Biochemist: What is the starting design, and how does it sit? I have an antibody Fv against a DUF3343 domain-containing protein from Actinomycetota.

Target: MLFKSGWRNQQTKENLVQDYSVVTFYSTHHALKAEKVLKKEVEILVVPVPRSISANCGIALKFPTSEAKKTEEILARNRVAFEGIFPWPNG

Starting Fv: VH: EVKLQESGGGLVQPGGSMKLSCVASGFTFSSKHMSWVRQSPEKGLEWVAEIKPKSLNYATHYAESVKGKFIISRDDSKSRLYLQMNSLRAEDTGIYYCVLEDIRRLIFDYWGQGTSVTVSS VL: DIQLTQSPAFMAASPGEKVTITCSVSSSDIDYYLHWYQQKSETSPKPWIYGTSNLASGVPVRFSGSGSGTSYSLTISSMEAEDAATYYCQQSDPAPLTFGGGTKLEIK

Here is the predicted structure of the unmutated complex.
Amino acid sequence: MLFKSGWRNQQTKENLVQDYSVVTFYSTHHALKAEKVLKKEVEILVVPVPRSISANCGIALKFPTSEAKKTEEILARNRVAFEGIFPWPNG
Amino acid sequence: EVKLQESGGGLVQPGGSMKLSCVASGFTFSSKHMSWVRQSPEKGLEWVAEIKPKSLNYATHYAESVKGKFIISRDDSKSRLYLQMNSLRAEDTGIYYCVLEDIRRLIFDYWGQGTSVTVSS
Amino acid sequence: DIQLTQSPAFMAASPGEKVTITCSVSSSDIDYYLHWYQQKSETSPKPWIYGTSNLASGVPVRFSGSGSGTSYSLTISSMEAEDAATYYCQQSDPAPLTFGGGTKLEIK
């Protein structure tokens, strides 16, 4: 089936479509602490860790990639340890 | 390669002042959380002070034992961390380490070799 | 402030012996997030185990960490001469950051 080349050009060239990232944690407790401190400042969603990402805890937090620096700063400010921030897999 | 090198230690009399310096290389200093940790035979390892990067308004925090006496500061343009120590007493004697915190793991990843401070008459 | 009490303060072990050192915490608020450092004579401490059970880079697999609540341990499954050092536990949340008093481990 034909796909929209204009849509694809718009995504790759201008990066106008919202990209998402996911933050992973060492434990469920860290994930829950992170959710508590992030939810009032960042649009987050609790998600299973994608299969492409290795993590010690099976749950992660998904958020807009544009918020990654803010997310990291909030976690550091509140002393919530995390494993890493990764692109959310598309597809 | 991450390197941290402290300087400025030595012998000082009680009530005196001393300023420690730490030069950093091998990483983007301006984005990092930095601390001082000291070590003495009597008290072991003791966290002293932290200073956050510009993105967190250079916020500082101090151990209660040094609050009001010590001032942590940084010069991002020179990649230097400082500790101004005032009203020094014998219990401030020890080796002072410049340390880099890994904010993801909340562990002190890299330590300098330390500079010795002796407060004695 | 969270107080960390290490036990024993001193011990010696023969090559091949299992070694366990403990860190007792005055409050269970630290949530599985306790670190260990190794310090050899005349050197600064090095990260050894972070987040209770994760080995730092380059740490031999004979080391392991465990614990929860108020009791944490570092274990060496088979003592080697190079493992002689002082080991410190550290909690990094809540503030202020505090360290244990150290366990000096010697080879027999």
């Amino acid at each position: 089936m034909l796909f929209k080349s204009g849509w694809r050009n718009q995504q790759t060239k201008e990066n106008l479509v919202q990209d998402y990232s996911v933050v992973t944690f060492y434990s469920t407790h860290h994930a829950l602490k992170a959710e508590k401190v992030l939810k009032k400042e960042v649009e987050i969603l609790v998600v299973p860790v994608p299969r492409s990402i290795s993590a010690n805890c099976g749950i992660a937090l998904k958020f807009p990639t544009s918020e990654a620096k803010k997310t990291e700063e909030i976690l550091a400010r509140n002393r919530v340890a995390f494993e890493g921030i990764f692109p959310w897999p598309n597809g | 390669e991450v390197k941290l090198q402290e300087s400025g230690g030595g012998l000082v009399q009680p009530g005196g002042s001393m300023k420690l310096s730490c030069v950093a290389s091998g990483f983007t200093f301006s984005s990092k959380h930095m601390s001082w940790v000291r070590q003495s035979p009597e008290k072991g390892l003791e966290w002293v002070a932290e200073i956050k990067p510009k993105s967190l308004n250079y916020a500082t925090h101090y151990a209660e034992s040094v609050k009001g006496k010590f001032i942590i500061s940084r010069d991002d343009s020179k990649s230097r961390l400082y500790l101004q120590m005032n009203s020094l007493r014998a219990e401030d004697t020890g080796i002072y380490y410049c340390v880099l915190e890994d904010i993801r793991r909340l562990i002190f990843d890299y330590w300098g070799q330390g500079t010795s401070v002796t407060v004695s008459s | 402030d969270i107080q960390l009490t290490q036990s024993p303060a001193f011990m010696a072990a023969s090559p091949g012996e299992k070694v366990t050192i403990t860190c007792s915490v005055s409050s269970s608020d630290i949530d599985y997030y306790l670190h260990w450092y190794q310090q050899k004579s005349e050197t600064s401490p090095k990260p050894w185990i972070y987040g209770t059970s994760n080995l730092a880079s380059g740490v031999p697999v004979r080391f392991s960490g465990s614990g929860s609540g108020t009791s944490y341990s570092l274990t060496i499954s088979s003592m080697e001469a190079e493992d002689a050092a002082t080991y410190y536990c550290q909690q990094s949340d809540p503030a202020p950051l505090t360290f244990g008093g150290g366990t000096k481990l010697e080879i027999k």

Structural biologist: Every structure and binding effect here is computed, with nothing measured. Numbering runs sequentially along each chain. Heavy CDR3 lies against target Glu72, Ala76, Arg79 and Ala81 through Glu83, while light CDR1 covers target Tyr26, His29 and His30.

Biochemist: The first step puts asparagine in place of light Asp93, which salt-bridges target Lys33. Keep or toss?

Structural biologist: Either; predicted binding is about the same, so the start remains our reference, the design to beat. Asparagine only grazes target Lys33 and Arg79, suggesting the bridge is dispensable.

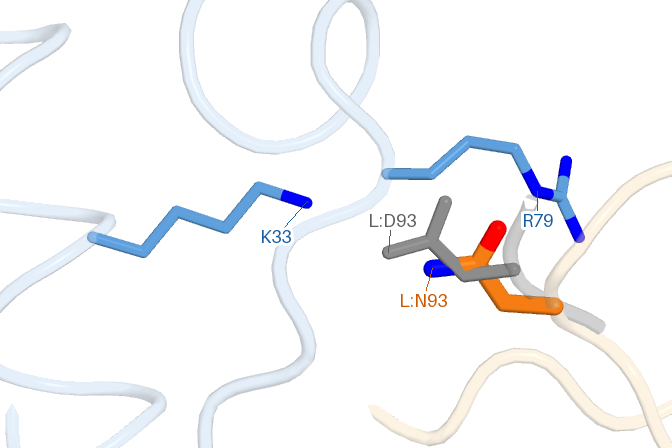
Asparagine (orange) in place of light Asp93 (gray), with target Lys33 and Arg79 (blue). Each close-up shows one of several predicted models, with close polar atoms joined by dashes; the text goes by what most predictions agree on, which may be fewer bonds.

Biochemist: Light Asp31 hydrogen-bonds target His29 and pairs with target Lys33. Does lysine in its place make the association less stable?

Structural biologist: Yes, it is predicted to be less stable. No reliable pose emerges, but lysine plausibly repels target Lys33.

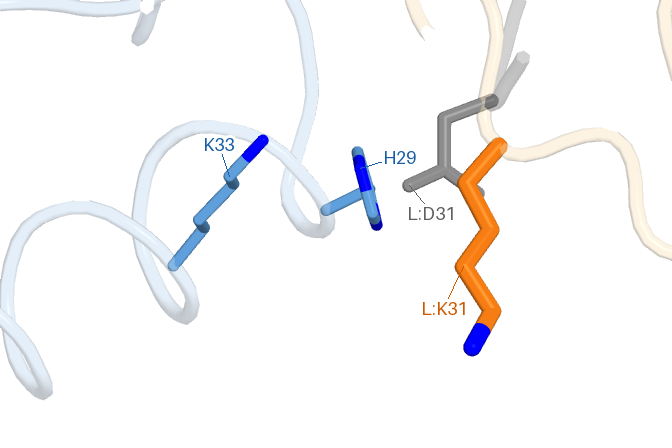
Lysine in place of light Asp31, with target His29 and Lys33.

Biochemist: Assess phenylalanine in place of light Tyr33, which rests against target Tyr26, His30 and Ala81.

Structural biologist: It is predicted to gain affinity and becomes the reference. The ring keeps those contacts, and light Asp31 adds a hydrogen bond to target His30. This patch apparently prefers a ring without the polar hydroxyl.

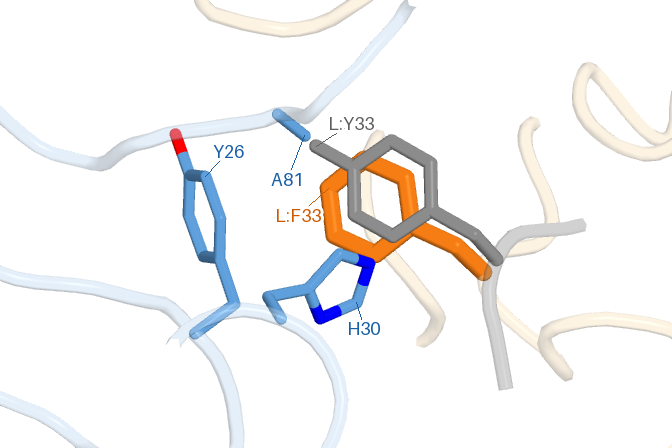
Phenylalanine in place of light Tyr33, with target Tyr26, His30 and Ala81.

Biochemist: Serine in place of that light Phe33, plus phenylalanine in place of heavy Arg105, which brushes target Tyr26: keep or toss?

Structural biologist: Toss; predicted binding worsens sharply, with no dependable pose. Losing the light-chain ring is a likely cause, though the edits aren't separated.

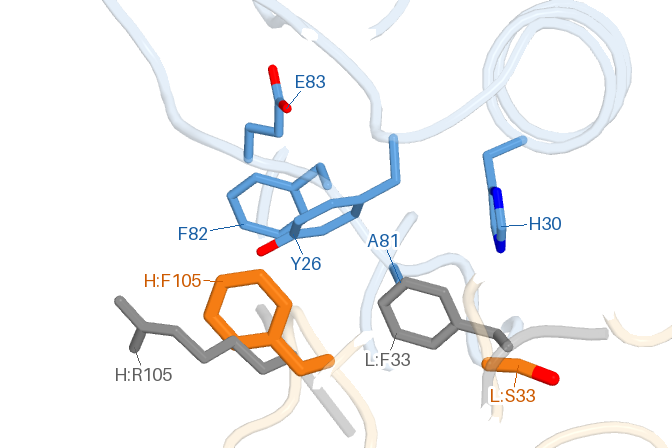
Serine in place of light Phe33 and phenylalanine in place of heavy Arg105, overlaid on the earlier pose, with target Tyr26, His30 and Ala81.

Biochemist: Heavy Arg104 lies against target Phe82 and hydrogen-bonds the backbone of target Phe82 and Glu83. Does glutamine in its place destabilize the complex?

Structural biologist: Yes, computed stability falls. Glutamine retains those contacts, so the cause may be indirect: heavy Ile103 loses target Glu72, and light Asp31 loses its bond to target His30.

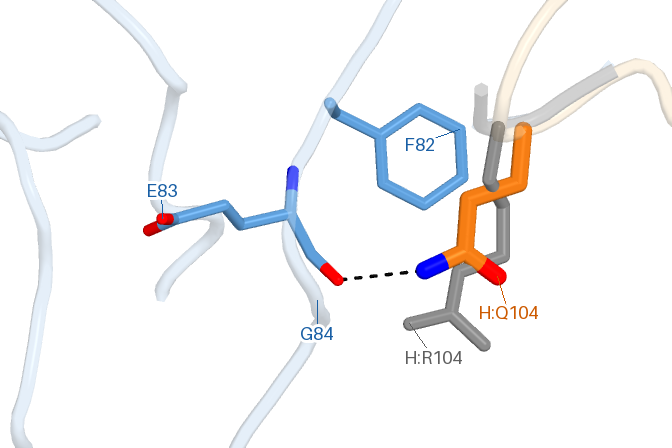
Glutamine in place of heavy Arg104, with target Phe82 and Glu83.

Biochemist: Assess that same glutamine together with valine in place of heavy Ile103, which touches target Glu72 and Ala76.

Structural biologist: The pair is expected to lose affinity. The shorter valine reaches only target Ala76, but glutamine is unfavorable alone, so valine's share is unclear.

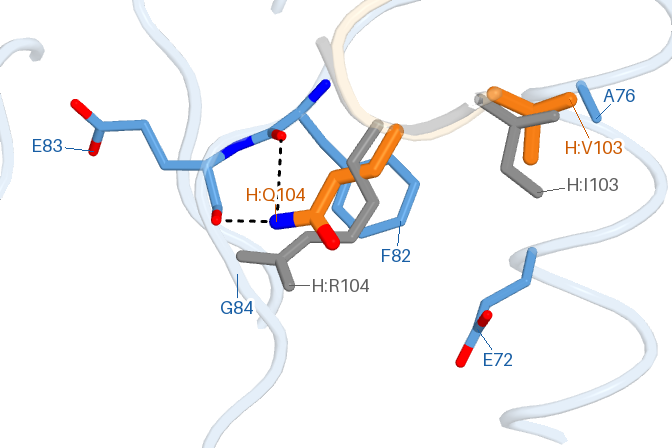
Valine in place of heavy Ile103 and glutamine in place of heavy Arg104, with target Glu72, Ala76 and Phe82.

Biochemist: In CDR2, heavy Lys52 skims target Ala76. Methionine in its place: keep or toss?

Structural biologist: Either; modelled binding holds, and the reference stays. Methionine just reaches target Arg77, perhaps too lightly to matter.

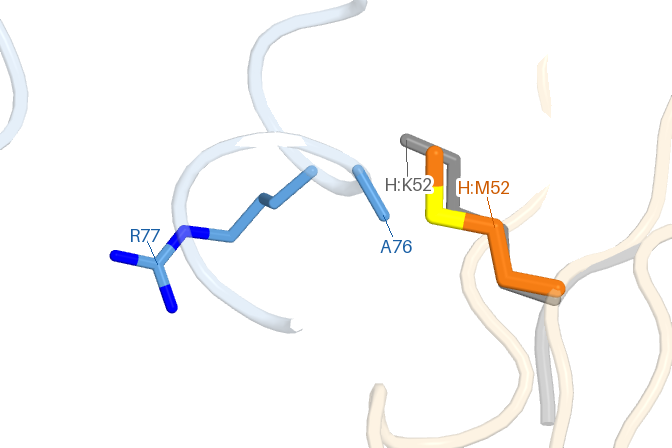
Methionine in place of heavy Lys52, with target Ala76 and Arg77.

Biochemist: Does tryptophan in place of light Asp93, the partner of target Lys33, weaken the association?

Structural biologist: Yes, it is predicted to be far weaker, and the pose is uncertain. Since asparagine is tolerated, bulk is a likelier problem than lost charge.

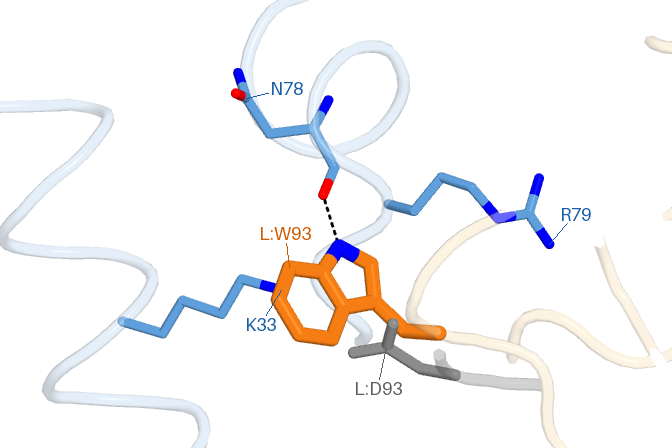
Tryptophan in place of light Asp93, with target Lys33 and Arg79.

Biochemist: Is threonine in place of heavy Arg105, at the edge of target Tyr26, likely to gain or lose affinity?

Structural biologist: Likely neither; predicted affinity holds, and the reference stands. Threonine makes the same faint contact, so arginine seems to add little here.

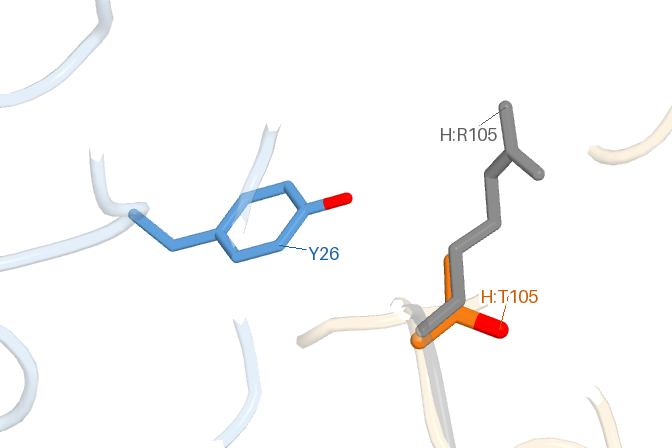
Threonine in place of heavy Arg105, with target Tyr26.

Biochemist: Glycine in place of heavy Leu106, which nestles against target Arg79 and Ala81: keep or toss?

Structural biologist: Toss; computed binding is much worse, without a trustworthy pose. Glycine probably leaves a cavity and loosens the loop.

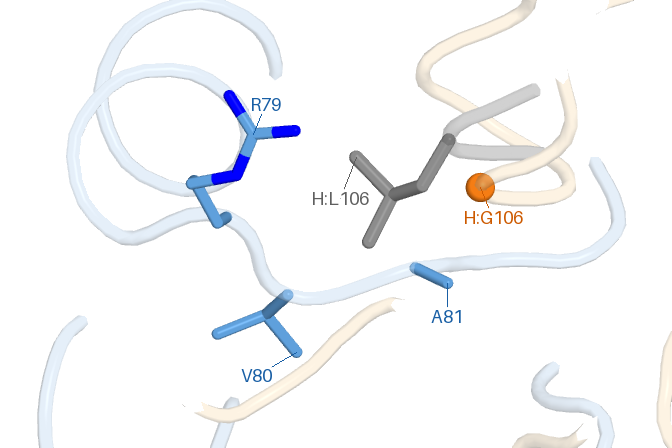
Glycine in place of heavy Leu106, with target Arg79, Val80 and Ala81.

Biochemist: Take leucine in place of heavy Ile103 and tyrosine in place of heavy Arg104, where the loop meets target Glu72, Ala76, Phe82 and Glu83. Is the complex less stable?

Structural biologist: Yes, far less in the prediction, with no clear placement. The new shapes may fit poorly beside the paired backbones, but either edit could be responsible.

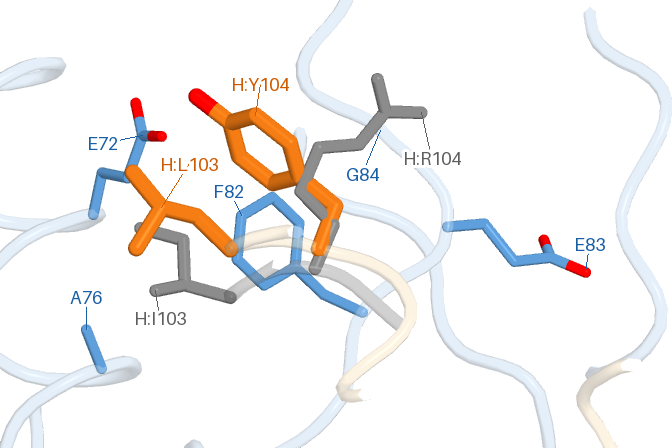
Leucine in place of heavy Ile103 and tyrosine in place of heavy Arg104, overlaid on the earlier pose, with target Glu72, Ala76 and Phe82.

Biochemist: Assess valine in place of heavy Arg105, near target Tyr26, with tyrosine in place of light Asp31, which hydrogen-bonds target His29 and His30.

Structural biologist: A large affinity loss is predicted, and the pose is unresolved. I suspect the tyrosine, since heavy position 105 tolerates threonine, but this step doesn't isolate it.

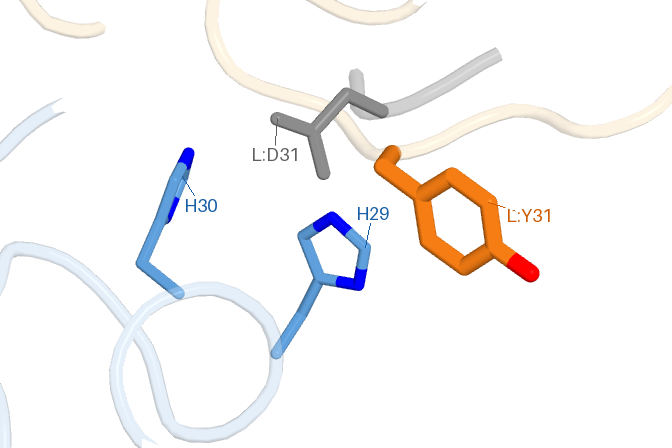
Tyrosine in place of light Asp31, with target His29 and His30.

Biochemist: Asparagine in place of light Leu97, a CDR3 residue grazing target Arg79: keep or toss?

Structural biologist: Toss; predicted binding worsens. Asparagine hydrogen-bonds that arginine, but light Asp31 loses its bonds to both target histidines. The new bond may not repay stripping water from an amide.

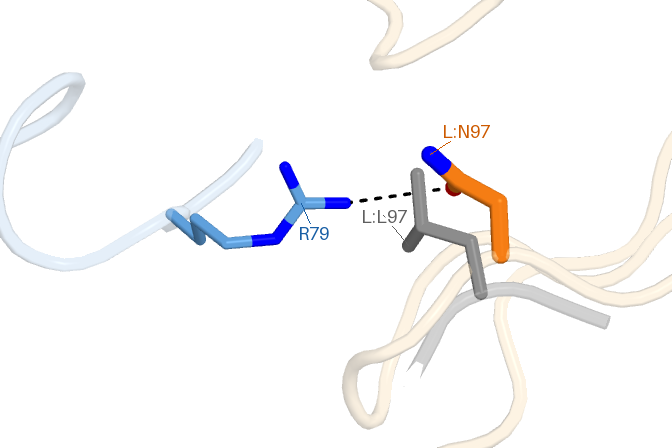
Asparagine in place of light Leu97, with target Arg79.

Biochemist: Light Ala95 has no consistent target contact. Does valine in its place make the association less stable?

Structural biologist: No, the modelled association becomes more stable, making this the reference. Valine brushes target Arg79, while heavy Lys52 now sits near that like charge. These contacts don't explain the gain.

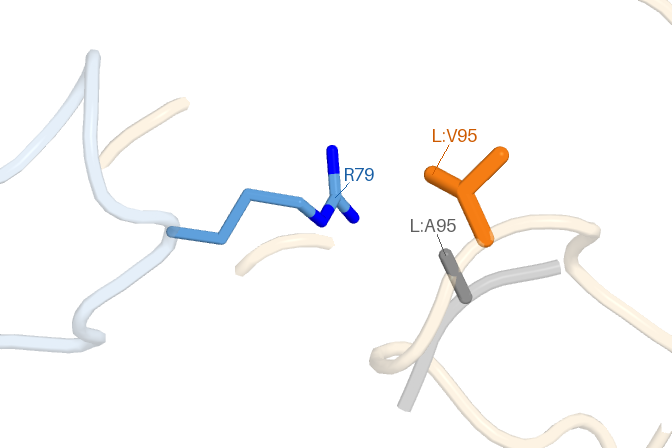
Valine in place of light Ala95, with target Arg79.

Biochemist: Assess glutamate in place of heavy Lys54, which lacks a steady contact, with tyrosine back in place of light Phe33, against target Tyr26, His30 and Ala81.

Structural biologist: Affinity is expected to fall. Glutamate finds no partner, and tyrosine loses target Tyr26. That fits the earlier preference for phenylalanine, though glutamate may contribute.

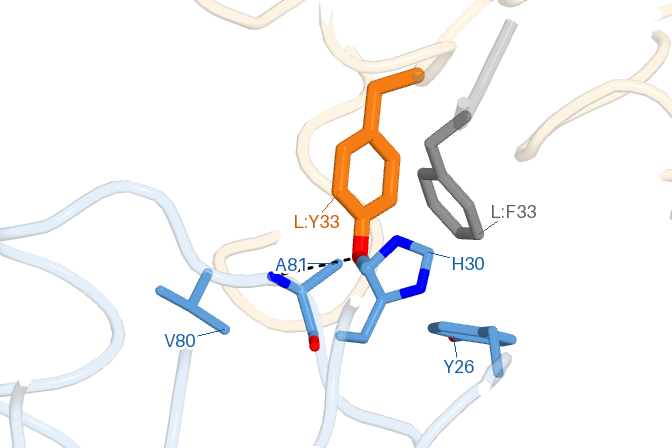
Tyrosine in place of light Phe33, with target Tyr26, His30 and Ala81.

Biochemist: Glutamate in place of light Asp93, which bridges to target Lys33, plus isoleucine in place of light Pro94, which has no lasting contact: keep or toss?

Structural biologist: Keep; predicted binding improves, and both enter the reference. Glutamate retains the bridge and hydrogen-bonds target His29 and His30, while light Ile30 settles against target His29. Longer reach may help, although light Ile94, still without a partner, could reshape the loop.

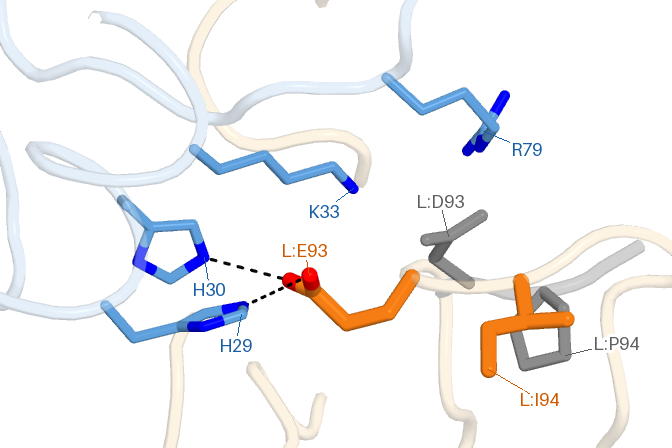
Glutamate in place of light Asp93 and isoleucine in place of light Pro94, with target His29, His30 and Lys33.

Biochemist: Heavy Glu50 salt-bridges target Arg79, with heavy Lys52 close to that arginine. Do leucine in place of heavy Glu50 and methionine in place of heavy Lys52 destabilize the complex?

Structural biologist: No, computed stability rises, and this becomes the reference. Leucine skims target Arg79, methionine leans on target Arg77, and heavy Ser55 hydrogen-bonds target Glu73, although light Glu93 loses its salt bridge. Methionine alone was neutral earlier, so removing both charges together may be what helps.

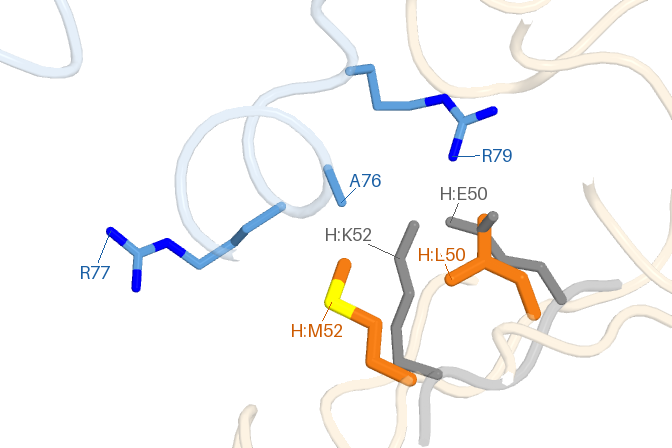
Leucine in place of heavy Glu50 and methionine in place of heavy Lys52, with target Arg77 and Arg79.

Biochemist: Assess phenylalanine in place of heavy Leu56, which lies against target Glu73 and Arg77.

Structural biologist: It is predicted to lose affinity. The ring keeps both contacts but may crowd its neighbors: heavy Met52 loses target Arg77, and heavy Ser55 its bond to target Glu73.

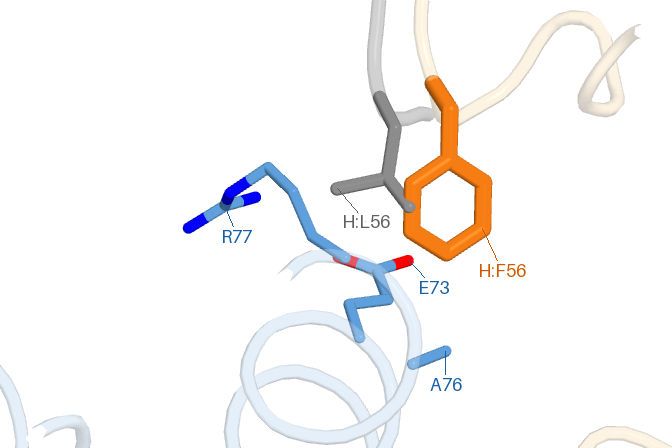
Phenylalanine in place of heavy Leu56, with target Glu73 and Arg77.

Biochemist: Which design comes out best?

Structural biologist: The one carrying heavy Leu50 and Met52 with light Phe33, Glu93, Ile94 and Val95. It is predicted to bind far better than the start, with a confidently modelled interface.

Final Fv: VH: EVKLQESGGGLVQPGGSMKLSCVASGFTFSSKHMSWVRQSPEKGLEWVALIMPKSLNYATHYAESVKGKFIISRDDSKSRLYLQMNSLRAEDTGIYYCVLEDIRRLIFDYWGQGTSVTVSS VL: DIQLTQSPAFMAASPGEKVTITCSVSSSDIDYFLHWYQQKSETSPKPWIYGTSNLASGVPVRFSGSGSGTSYSLTISSMEAEDAATYYCQQSEIVPLTFGGGTKLEIK

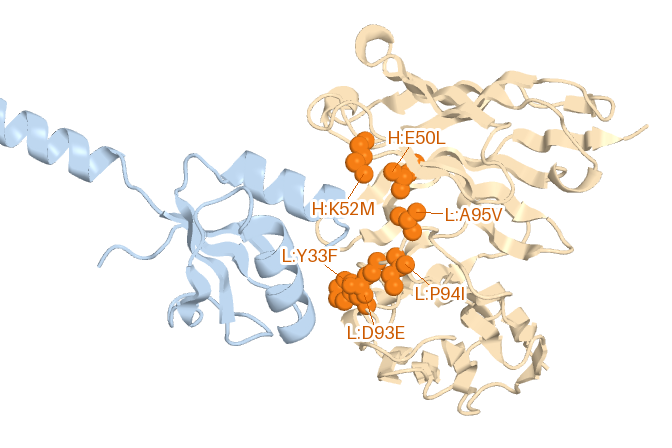
The final complex, target pale blue and binder pale orange, with changed side chains as orange spheres.

Biochemist: So what does this target want?

Structural biologist: The predictions favor phenylalanine at light 33 against target Tyr26, His30 and Ala81, and a heavy CDR3 retaining Ile103, Arg104 and Leu106 for packing and backbone hydrogen bonds. Around target Arg77 and Arg79, they favor nonpolar, nonaromatic side chains at heavy 50, 52 and 56 and light 95 and 97, with heavy Glu101 supplying a salt bridge. Near the target histidines, they favor acids: light Asp31, though its contacts fade in the final design, and light Glu93 accompanied by light Ile94.

They argue against a positive charge at light 31, bulky rings at light 93 or heavy 56, and stripping the side chain from heavy 106. An added hydrogen bond is no guarantee of better predicted binding, and some salt bridges can go without harm.